# Reshaping a nanobody against a bacterial phosphatase domain protein

The nanobody covered a surface built from helices and neighbouring loops, where aromatic side chains lay among polar and charged ones. That surface belonged to a bacterial protein containing a tyrosine-specific protein phosphatase domain. All structures and changes in binding described here were computed, and none was measured.

Target sequence: MNGDKDLSLRWLIPEKIAASHLPSEEDLKEWKRLGINSIVNLLDGWHGKTVAKWERFYGFKVLHVEIEDMSVPTFDELLYIVRWIKSEIEAKRKIIVHCYAGIGRTGTILTAYLLLNGKSLNQALNMAKKIGSLPQSFSQLKMLESLEKMIIEGKVEL

Starting nanobody: QVQLVESGGGLVQPGGSLRLSCAASGSISRFQLVGWYRQAPGEQRESVASMAGGTVTLYADSVKGRFTISRDNAKNTVALQMNSLKPEDTAVYYCHAIIVSRGQVYNYWGQGTQVTVSS

Structure prediction before any mutation:
Amino acid sequence: MNGDKDLSLRWLIPEKIAASHLPSEEDLKEWKRLGINSIVNLLDGWHGKTVAKWERFYGFKVLHVEIEDMSVPTFDELLYIVRWIKSEIEAKRKIIVHCYAGIGRTGTILTAYLLLNGKSLNQALNMAKKIGSLPQSFSQLKMLESLEKMIIEGKVEL
Amino acid sequence: QVQLVESGGGLVQPGGSLRLSCAASGSISRFQLVGWYRQAPGEQRESVASMAGGTVTLYADSVKGRFTISRDNAKNTVALQMNSLKPEDTAVYYCHAIIVSRGQVYNYWGQGTQVTVSS
Repeated sequence: MNGDKDLSLRWLIPEKIAASHLPSEEDLKEWKRLGINSIVNLLDGWHGKTVAKWERFYGFKVLHVEIEDMSVPTFDELLYIVRWIKSEIEAKRKIIVHCYAGIGRTGTILTAYLLLNGKSLNQALNMAKKIGSLPQSFSQLKMLESLEKMIIEGKVEL
Repeated sequence: QVQLVESGGGLVQPGGSLRLSCAASGSISRFQLVGWYRQAPGEQRESVASMAGGTVTLYADSVKGRFTISRDNAKNTVALQMNSLKPEDTAVYYCHAIIVSRGQVYNYWGQGTQVTVSS
């Protein structure tokens, strides 16, 4: 990307939603220049709380939902995150989703977003793979399989 | 490879002060996220203080108003000023840093420094 320096942003859907690793100060400044207003921060623990406070200090609107590494949110948290993302996009805001590495937890949320917007699990996983943000654990994949089943059965929708 | 080395621990009487320092070895130039943790015998490691980007801090309720985290960018160090020390502050204190370099996230822990608050 930027001269082989791994910039944090990997766009799942251009101008709408991107994945990132833990931002640096330079990342936050660049996100502001790009007109990005909204962050989903998935970091757990105390460093996660500190980073969320830091992101808000820079003027971002932050949804902070703590998910342990290699783990999953509850289904209620997952749906809340995806509905929040949908609401931000409908308001014409660009969203970044991140954890520490921007891979497993981030990929789980992004895949869930795609499922709830009409993609099959295979399609959603392929899109997540292309940006390098694929779910990493059995529990993450299992949750997404369960979500797809619930969507097909008409038990959940946005 | 980065190593974190804590210093400044020791024995102090209740009400006393200590200043812990955490120095990075190697080629580190900046910390994106730093923190101090502590662990008393038989207990789990707990968060004490953290700092993001040199501007935003968070403190455990048990140390708020008594401890101050800071960084010295010229020396590439992070400090924890501990005032009004109490026996319950007795623990091994660990420095933790998260560094983003070339798009990768690295976690580093120090070896720890003993702080003992006792008469």

Residues are numbered sequentially along each chain, not by an antibody scheme, and substitutions always refer to the binder. At the start, CDR1 touched target Ser24, His47, Thr50 and Val51. CDR2 lay along the helical stretch from target Trp46 to Phe57, while CDR3 reached target His21, Leu22, His47 and Tyr100. Each round was compared with the baseline, the best design up to that point.

## Round 1: G53Y/G103N/V105I

Binder Gly53 in CDR2 grazed target Glu25 and Trp54. In CDR3, Gly103 grazed target Asp6 and His21, and Val105 rested on target Tyr100. The variant scored far below the baseline in the prediction and was discarded. It could not be placed reliably on the target. Replacing two glycines may have crowded the interface or strained the loops, but no single substitution could be blamed.

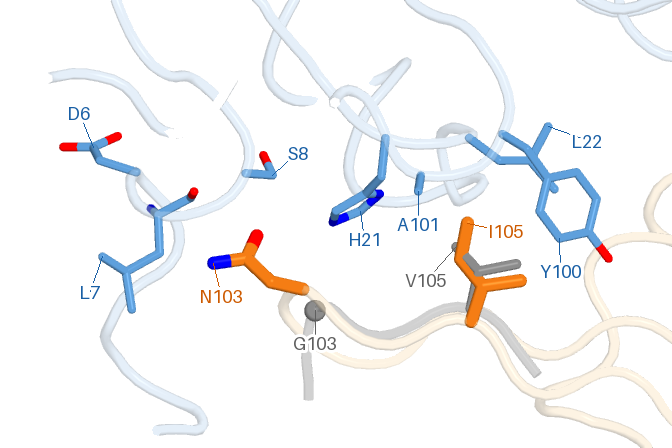
V105I and G103N near target Asp6, His21, Leu22 and Tyr100, with old side chains in gray, new ones in orange and target residues in blue. These views use one predicted model apiece and draw its polar contacts as dashes; the text follows the consensus of the predictions, so the two can differ.

## Round 2: Y106P

Binder Tyr106, in CDR3, had no consistent contact with the target. Proline was expected to enhance affinity and entered the baseline.

Pro106 only brushed target Tyr100, but the backbone of binder Val105 gained a hydrogen bond to that tyrosine. Binder Gln32 also bonded to the backbone of target Glu25, and binder Val100 met target Ser24, although binder His96 lost its hydrogen bond to target His47. Proline restricts backbone rotation, so it probably held CDR3 in a favorable shape.

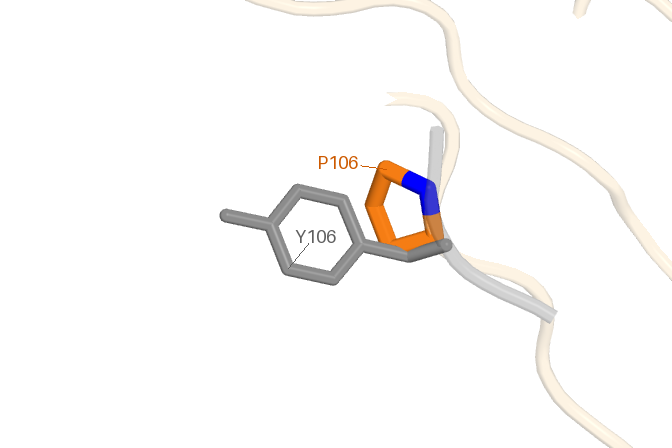
Y106P, with no target residue near enough to be drawn.

## Round 3: T57A

Binder Thr57, in CDR2, hydrogen-bonded to target Lys53 through its backbone. With alanine the modelled interaction got weaker, so threonine stayed. The bond survived, leaving the loss unexplained by contacts. Threonine's branched side chain favors an extended backbone and may have supported the local structure.

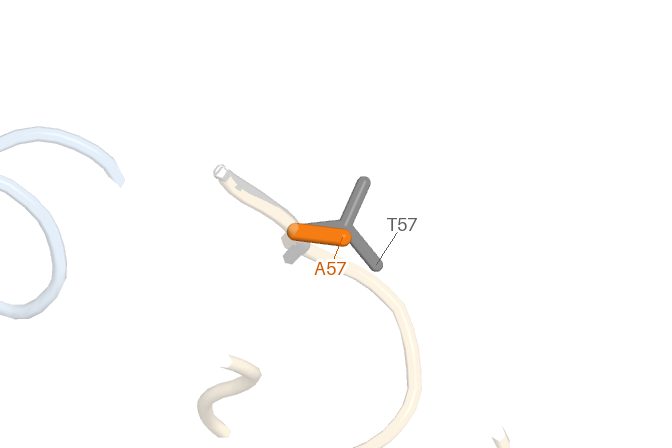
T57A, with no target residue within drawing range.

## Round 4: P106A

Binder Pro106 lay in light contact with target Tyr100. Alanine came out behind in the prediction and was not kept. It made no lasting target contact, and the backbone bond from binder Val105 to target Tyr100 disappeared. Since both tyrosine and alanine fared worse here, proline's advantage likely came from its ring rather than from the removal of bulk.

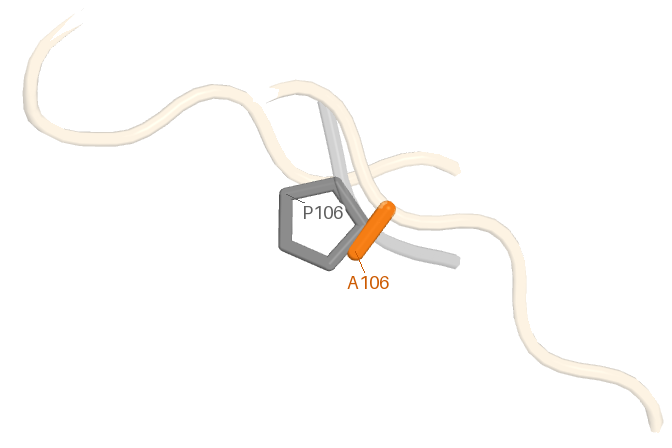
P106A, shown without target residues because none is close enough.

## Round 5: Q32E

In CDR1, binder Gln32 lay against target Ser24 and Trp54 and hydrogen-bonded to the backbone of target Glu25. The glutamate variant scored above the baseline in the prediction and replaced it.

Glu32 kept the serine contact and the hydrogen bond but no longer packed against the tryptophan. No new contact accounted for the gain. A carboxylate is a good acceptor for a backbone NH, which may have suited this spot near the start of a target helix.

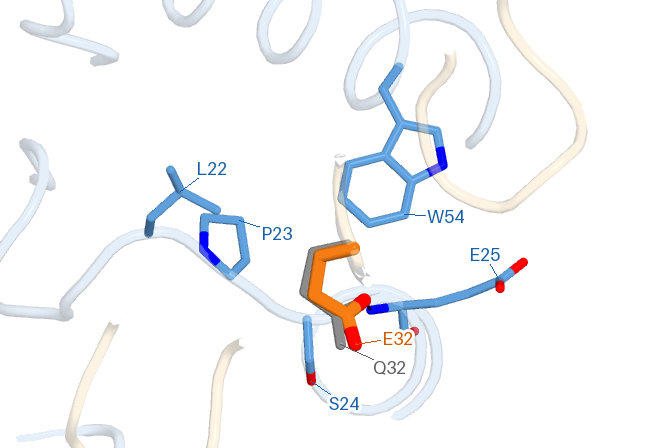
Q32E beside target Ser24, Glu25 and Trp54.

## Round 6: Y59D

Binder Tyr59, at the end of CDR2, only skimmed target Trp46. Aspartate was expected to reduce affinity sharply and was rejected. The variant had no dependable binding pose. So light a contact hardly explained the loss, and the aromatic ring may instead have supported the nanobody's own structure.

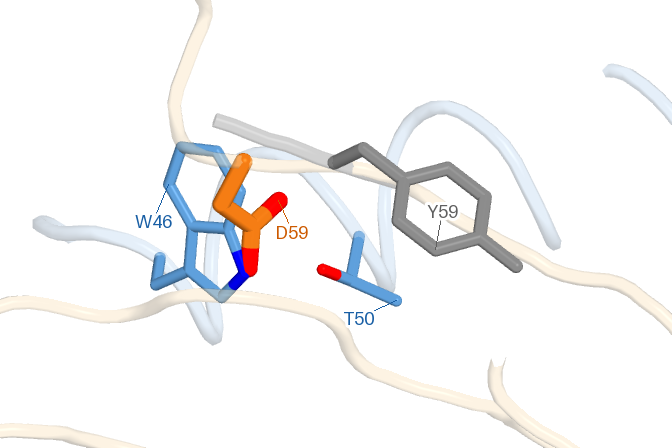
Y59D, overlaid on the baseline pose, near target Trp46 and Thr50.

## Round 7: A52G

Binder Ala52 set its methyl group against target Trp54. With glycine, the design came out far behind in the prediction, and alanine was retained. No convincing arrangement of the complex emerged. Losing the methyl group probably both removed a snug nonpolar contact and loosened CDR2.

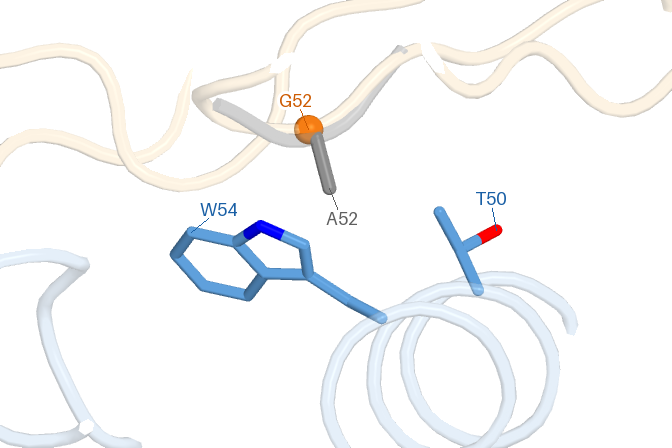
A52G, superimposed on the baseline pose, with target Thr50 and Trp54.

## Round 8: V56K

Binder Val56, in CDR2, nestled among target Lys53, Trp54 and Phe57. The modelled interaction became much weaker with lysine, and the baseline stood. The variant's position on the target was uncertain. A long, positively charged side chain was probably a poor match for a site lined by two aromatic rings and another lysine.

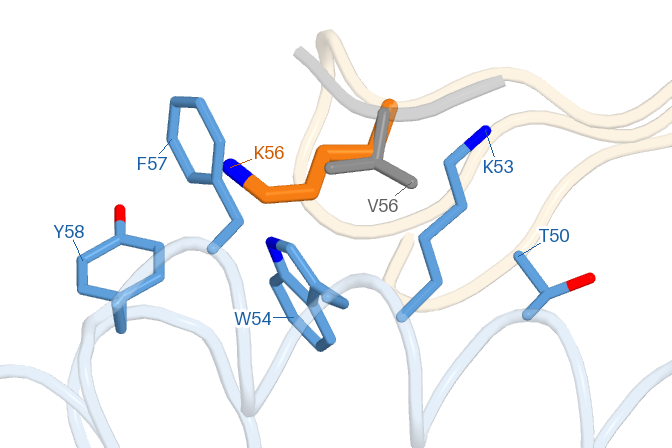
V56K, laid onto the baseline pose, among target Lys53, Trp54 and Phe57.

## Round 9: G53R/H96Y/V105L

Binder Gly53 was at the fringe of target Glu25 and Trp54, and binder His96 leaned on target His47. Binder Val105 touched target His21, Leu22 and Tyr100, with a backbone bond to the last. Together the substitutions were expected to reduce affinity greatly, and all were dropped.

The nanobody adopted a different pose. Its Arg53 scarcely reached target Glu25, and its Tyr96 met target Thr50. Binder Leu105 lay on target Leu22, Pro23 and Ser24, with its backbone now bonded to target His47. The three larger side chains may not have fitted the earlier arrangement together.

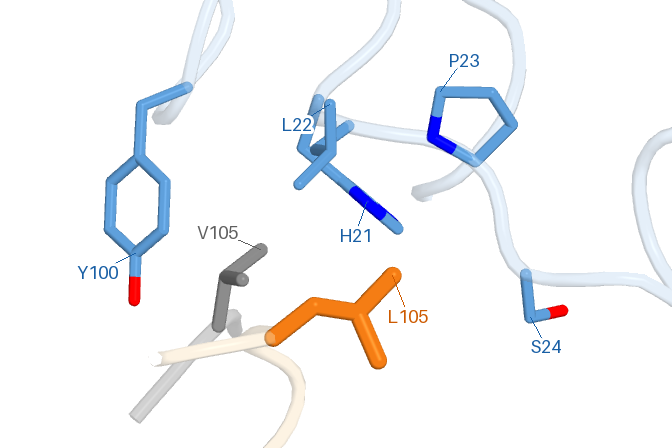
V105L with target His21, Leu22, Pro23, Ser24 and Tyr100.

## Round 10: V56Y

Binder Val56 occupied the site formed by target Lys53, Trp54 and Phe57. Tyrosine scored far below it in the prediction and was set aside.

The ring touched the same three residues, and a few packing contacts appeared elsewhere. However, the hydrogen bonds from binder Ser50 to target Thr50 and from binder Thr57 to target Lys53 were lost, as was the contact of binder Leu58 with target Lys49. The extra bulk probably displaced CDR2. Taken with the lysine result, this suggested a site suited to a compact nonpolar residue.

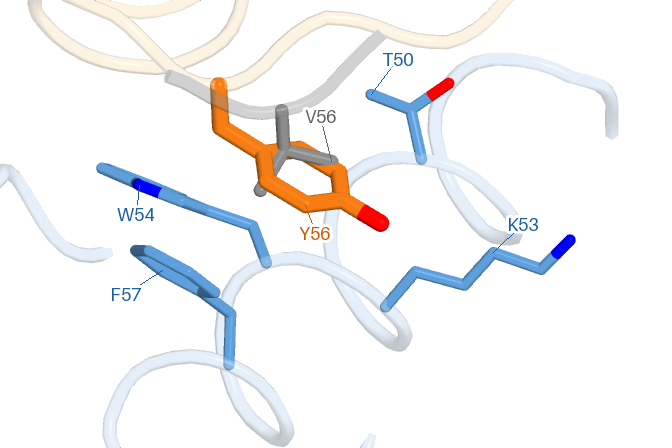
V56Y against target Lys53, Trp54 and Phe57.

## Round 11: T55S

Binder Thr55, in CDR2, rested against target Phe57. Serine left the predicted affinity essentially unchanged, and the baseline kept threonine. The smaller side chain made only glancing contact with the ring, suggesting that threonine's methyl group contributed little.

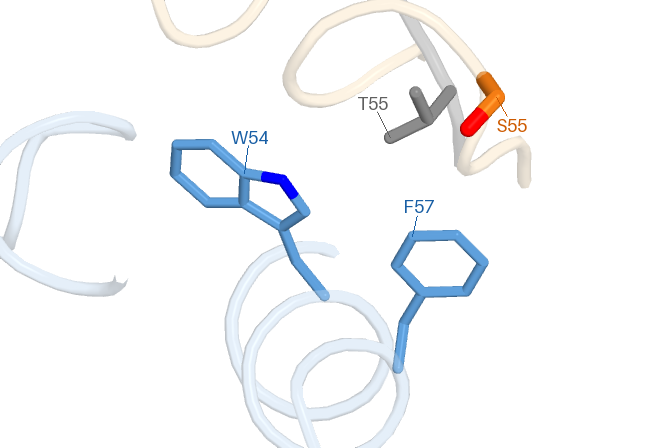
T55S near target Trp54 and Phe57.

## Round 12: L33V/G53N/N107A

Binder Leu33, in CDR1, contacted target His47, Thr50 and Val51. Binder Gly53 brushed target Glu25 and Trp54, and binder Asn107 hydrogen-bonded to target Tyr100. This combination came out far behind in the prediction and was not carried forward.

Binder Asn53 packed against both of its target neighbours and bonded to the glutamate. But binder Val33 only grazed target Thr50 and Val51, and binder Ala107 could not preserve the bond to target Tyr100. Those losses may have outweighed the new contacts, or position 53 may have needed glycine's flexibility.

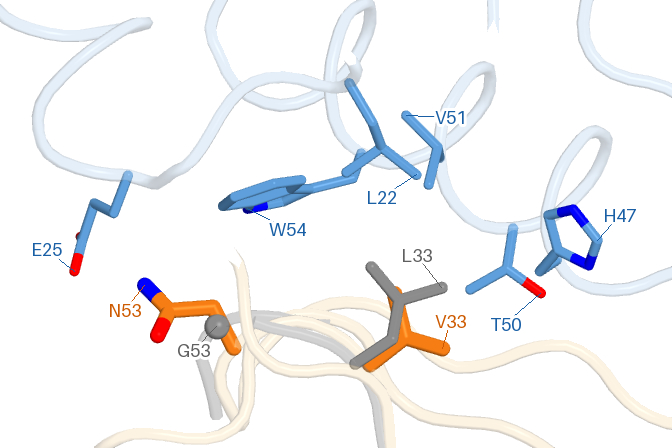
L33V and G53N with target Glu25, His47, Thr50, Val51 and Trp54.

## Round 13: Y59F

Binder Tyr59 made marginal contact with target Trp46. Phenylalanine scored about level with it in the prediction, so the baseline was unchanged. The new ring touched the tryptophan just as lightly. Set beside the aspartate result, this suggested that the ring mattered and the hydroxyl group was dispensable.

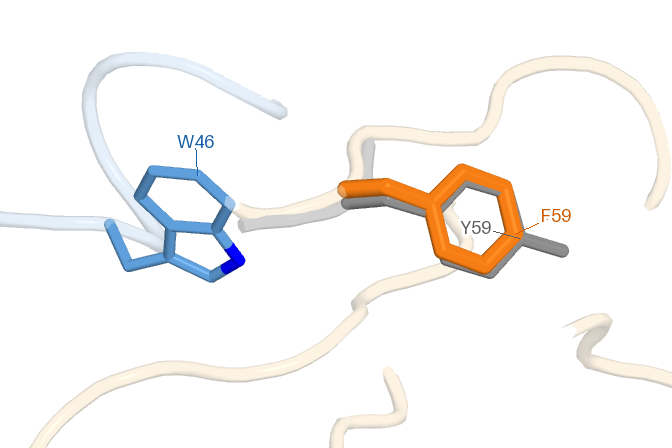
Y59F next to target Trp46.

## Round 14: L33I/T55R/G103P

Binder Leu33 packed against target His47, Thr50 and Val51, binder Thr55 touched target Phe57, and binder Gly103 skimmed target His21. The modelled interaction got stronger, and all three substitutions joined the baseline.

Binder Ile33 now lay on target Val51 and Trp54. Binder Arg55 kept the phenylalanine contact and added a salt bridge to target Glu25. Binder Pro103 still only skimmed the histidine, but its neighbour Arg102 formed a salt bridge with target Asp27, while binder Val105 left target Leu22. Charge pairing, altered packing and a stiffer CDR3 could each have helped, and their shares could not be separated.

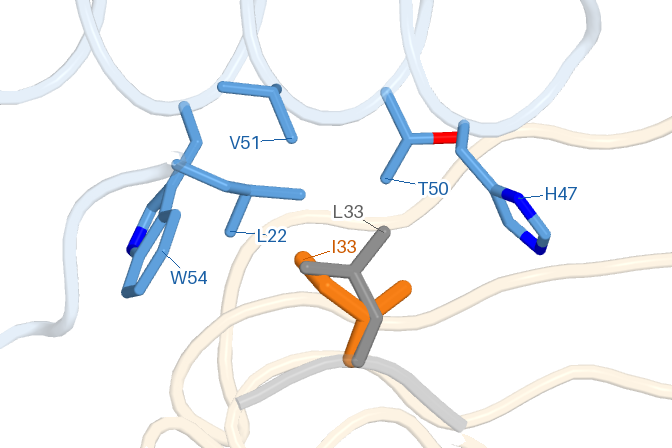
L33I among target His47, Thr50, Val51 and Trp54.

## Round 15: I33L/Y59H/I98L

Binder Ile33 contacted target Val51 and Trp54, and binder Tyr59 grazed target Trp46. In CDR3, Ile98 lay among target Leu22, His47 and Tyr100. The variant was expected to reduce affinity substantially and was discarded.

Binder Leu33 exchanged target Trp54 for Thr50, binder Leu98 lost target Leu22, and binder His59 remained peripheral. Binder Arg102 gained a bond to target His21, and binder Val105 regained target Leu22. However, the hydrogen bonds from binder Glu32 to target Glu25 and from binder Asn107 to target Tyr100 vanished. Altered branching may have shifted the loops, though the histidine could also have been responsible.

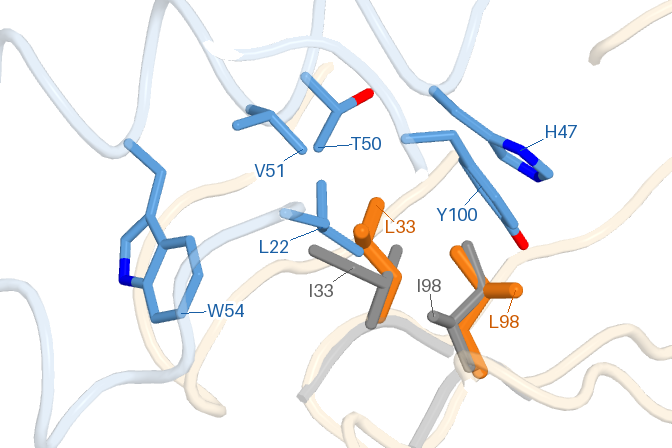
I33L and I98L with target Leu22, His47, Val51, Trp54 and Tyr100.

## Round 16: L58Y

Binder Leu58, in CDR2, lay across target Trp46 and Lys49. Tyrosine came out behind in the prediction, so leucine remained. The ring kept both contacts and added target Thr50, but binder Ser50 lost a hydrogen bond to target Trp46. Greater bulk apparently disturbed a neighbouring polar contact, much as it had at position 56.

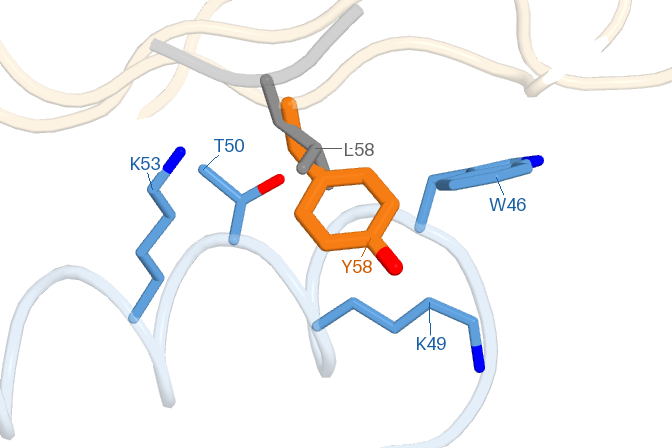
L58Y against target Trp46, Lys49 and Thr50.

## Round 17: R55T/P103G/P106Y

Binder Arg55 paired with target Glu25 and rested on target Phe57, while binder Pro103 and Pro106 lightly touched target His21 and Tyr100, respectively. Restoring the three starting residues made the modelled interaction weaker, and the baseline was retained.

Binder Thr55 kept only the phenylalanine contact, and the other two positions still touched lightly. The salt bridge from binder Arg102 to target Asp27 disappeared, as did the packing of binder Ile33 on target Trp54 and binder Ile98 on target Tyr100. The result was consistent with useful charge pairs and loop rigidity, without isolating either.

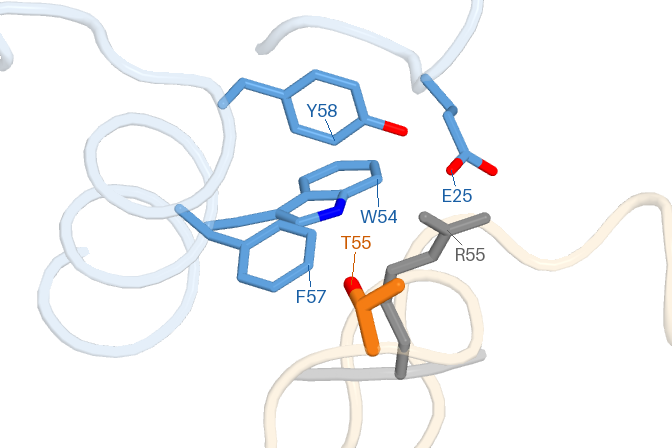
R55T near target Glu25, Trp54 and Phe57.

## The final design

The best design came from round 14 and carried Q32E/L33I/T55R/G103P/Y106P. It scored far above the starting nanobody in the prediction, with a confidently modelled interface.

Final nanobody: QVQLVESGGGLVQPGGSLRLSCAASGSISRFEIVGWYRQAPGEQRESVASMAGGRVTLYADSVKGRFTISRDNAKNTVALQMNSLKPEDTAVYYCHAIIVSRPQVPNYWGQGTQVTVSS

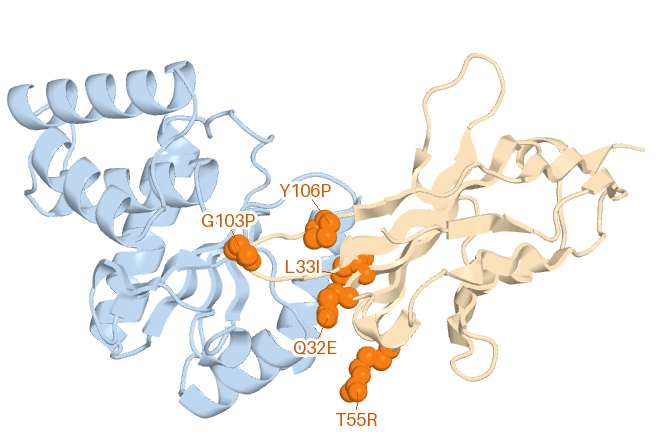
The final complex, with the target in pale blue, the binder in pale orange and the side chains that differ from the start as orange spheres.

## What the target wants from a binder

Along the target helix bearing Trp46, Lys53, Trp54 and Phe57, the predictions favored closely fitting nonpolar side chains: binder Ala52, Val56 and Leu58. Binder Ser50 and the backbone of Thr57 supplied hydrogen bonds beside them, with threonine preferred to alanine. Binder position 59 accepted either tyrosine or phenylalanine.

Around target Ser24, Glu25 and Asp27, the favored design placed binder Glu32 against the backbone and used Arg55 and Arg102 for salt bridges. Its Ile33 packed on target Val51 and Trp54, although Ile33, Arg55 and Pro103 were supported only as a group. At target His47 and Tyr100, binder His96, Ile98, Val105 and Asn107 carried the contacts, and proline at 106 appeared to shape the loop.

The predictions argued against glycine at binder position 52, lysine at 56, tyrosine at 56 or 58, and aspartate at 59. Every variant that replaced binder Gly53 also fared much worse, but always alongside other substitutions, so keeping that glycine was a precaution rather than an established requirement.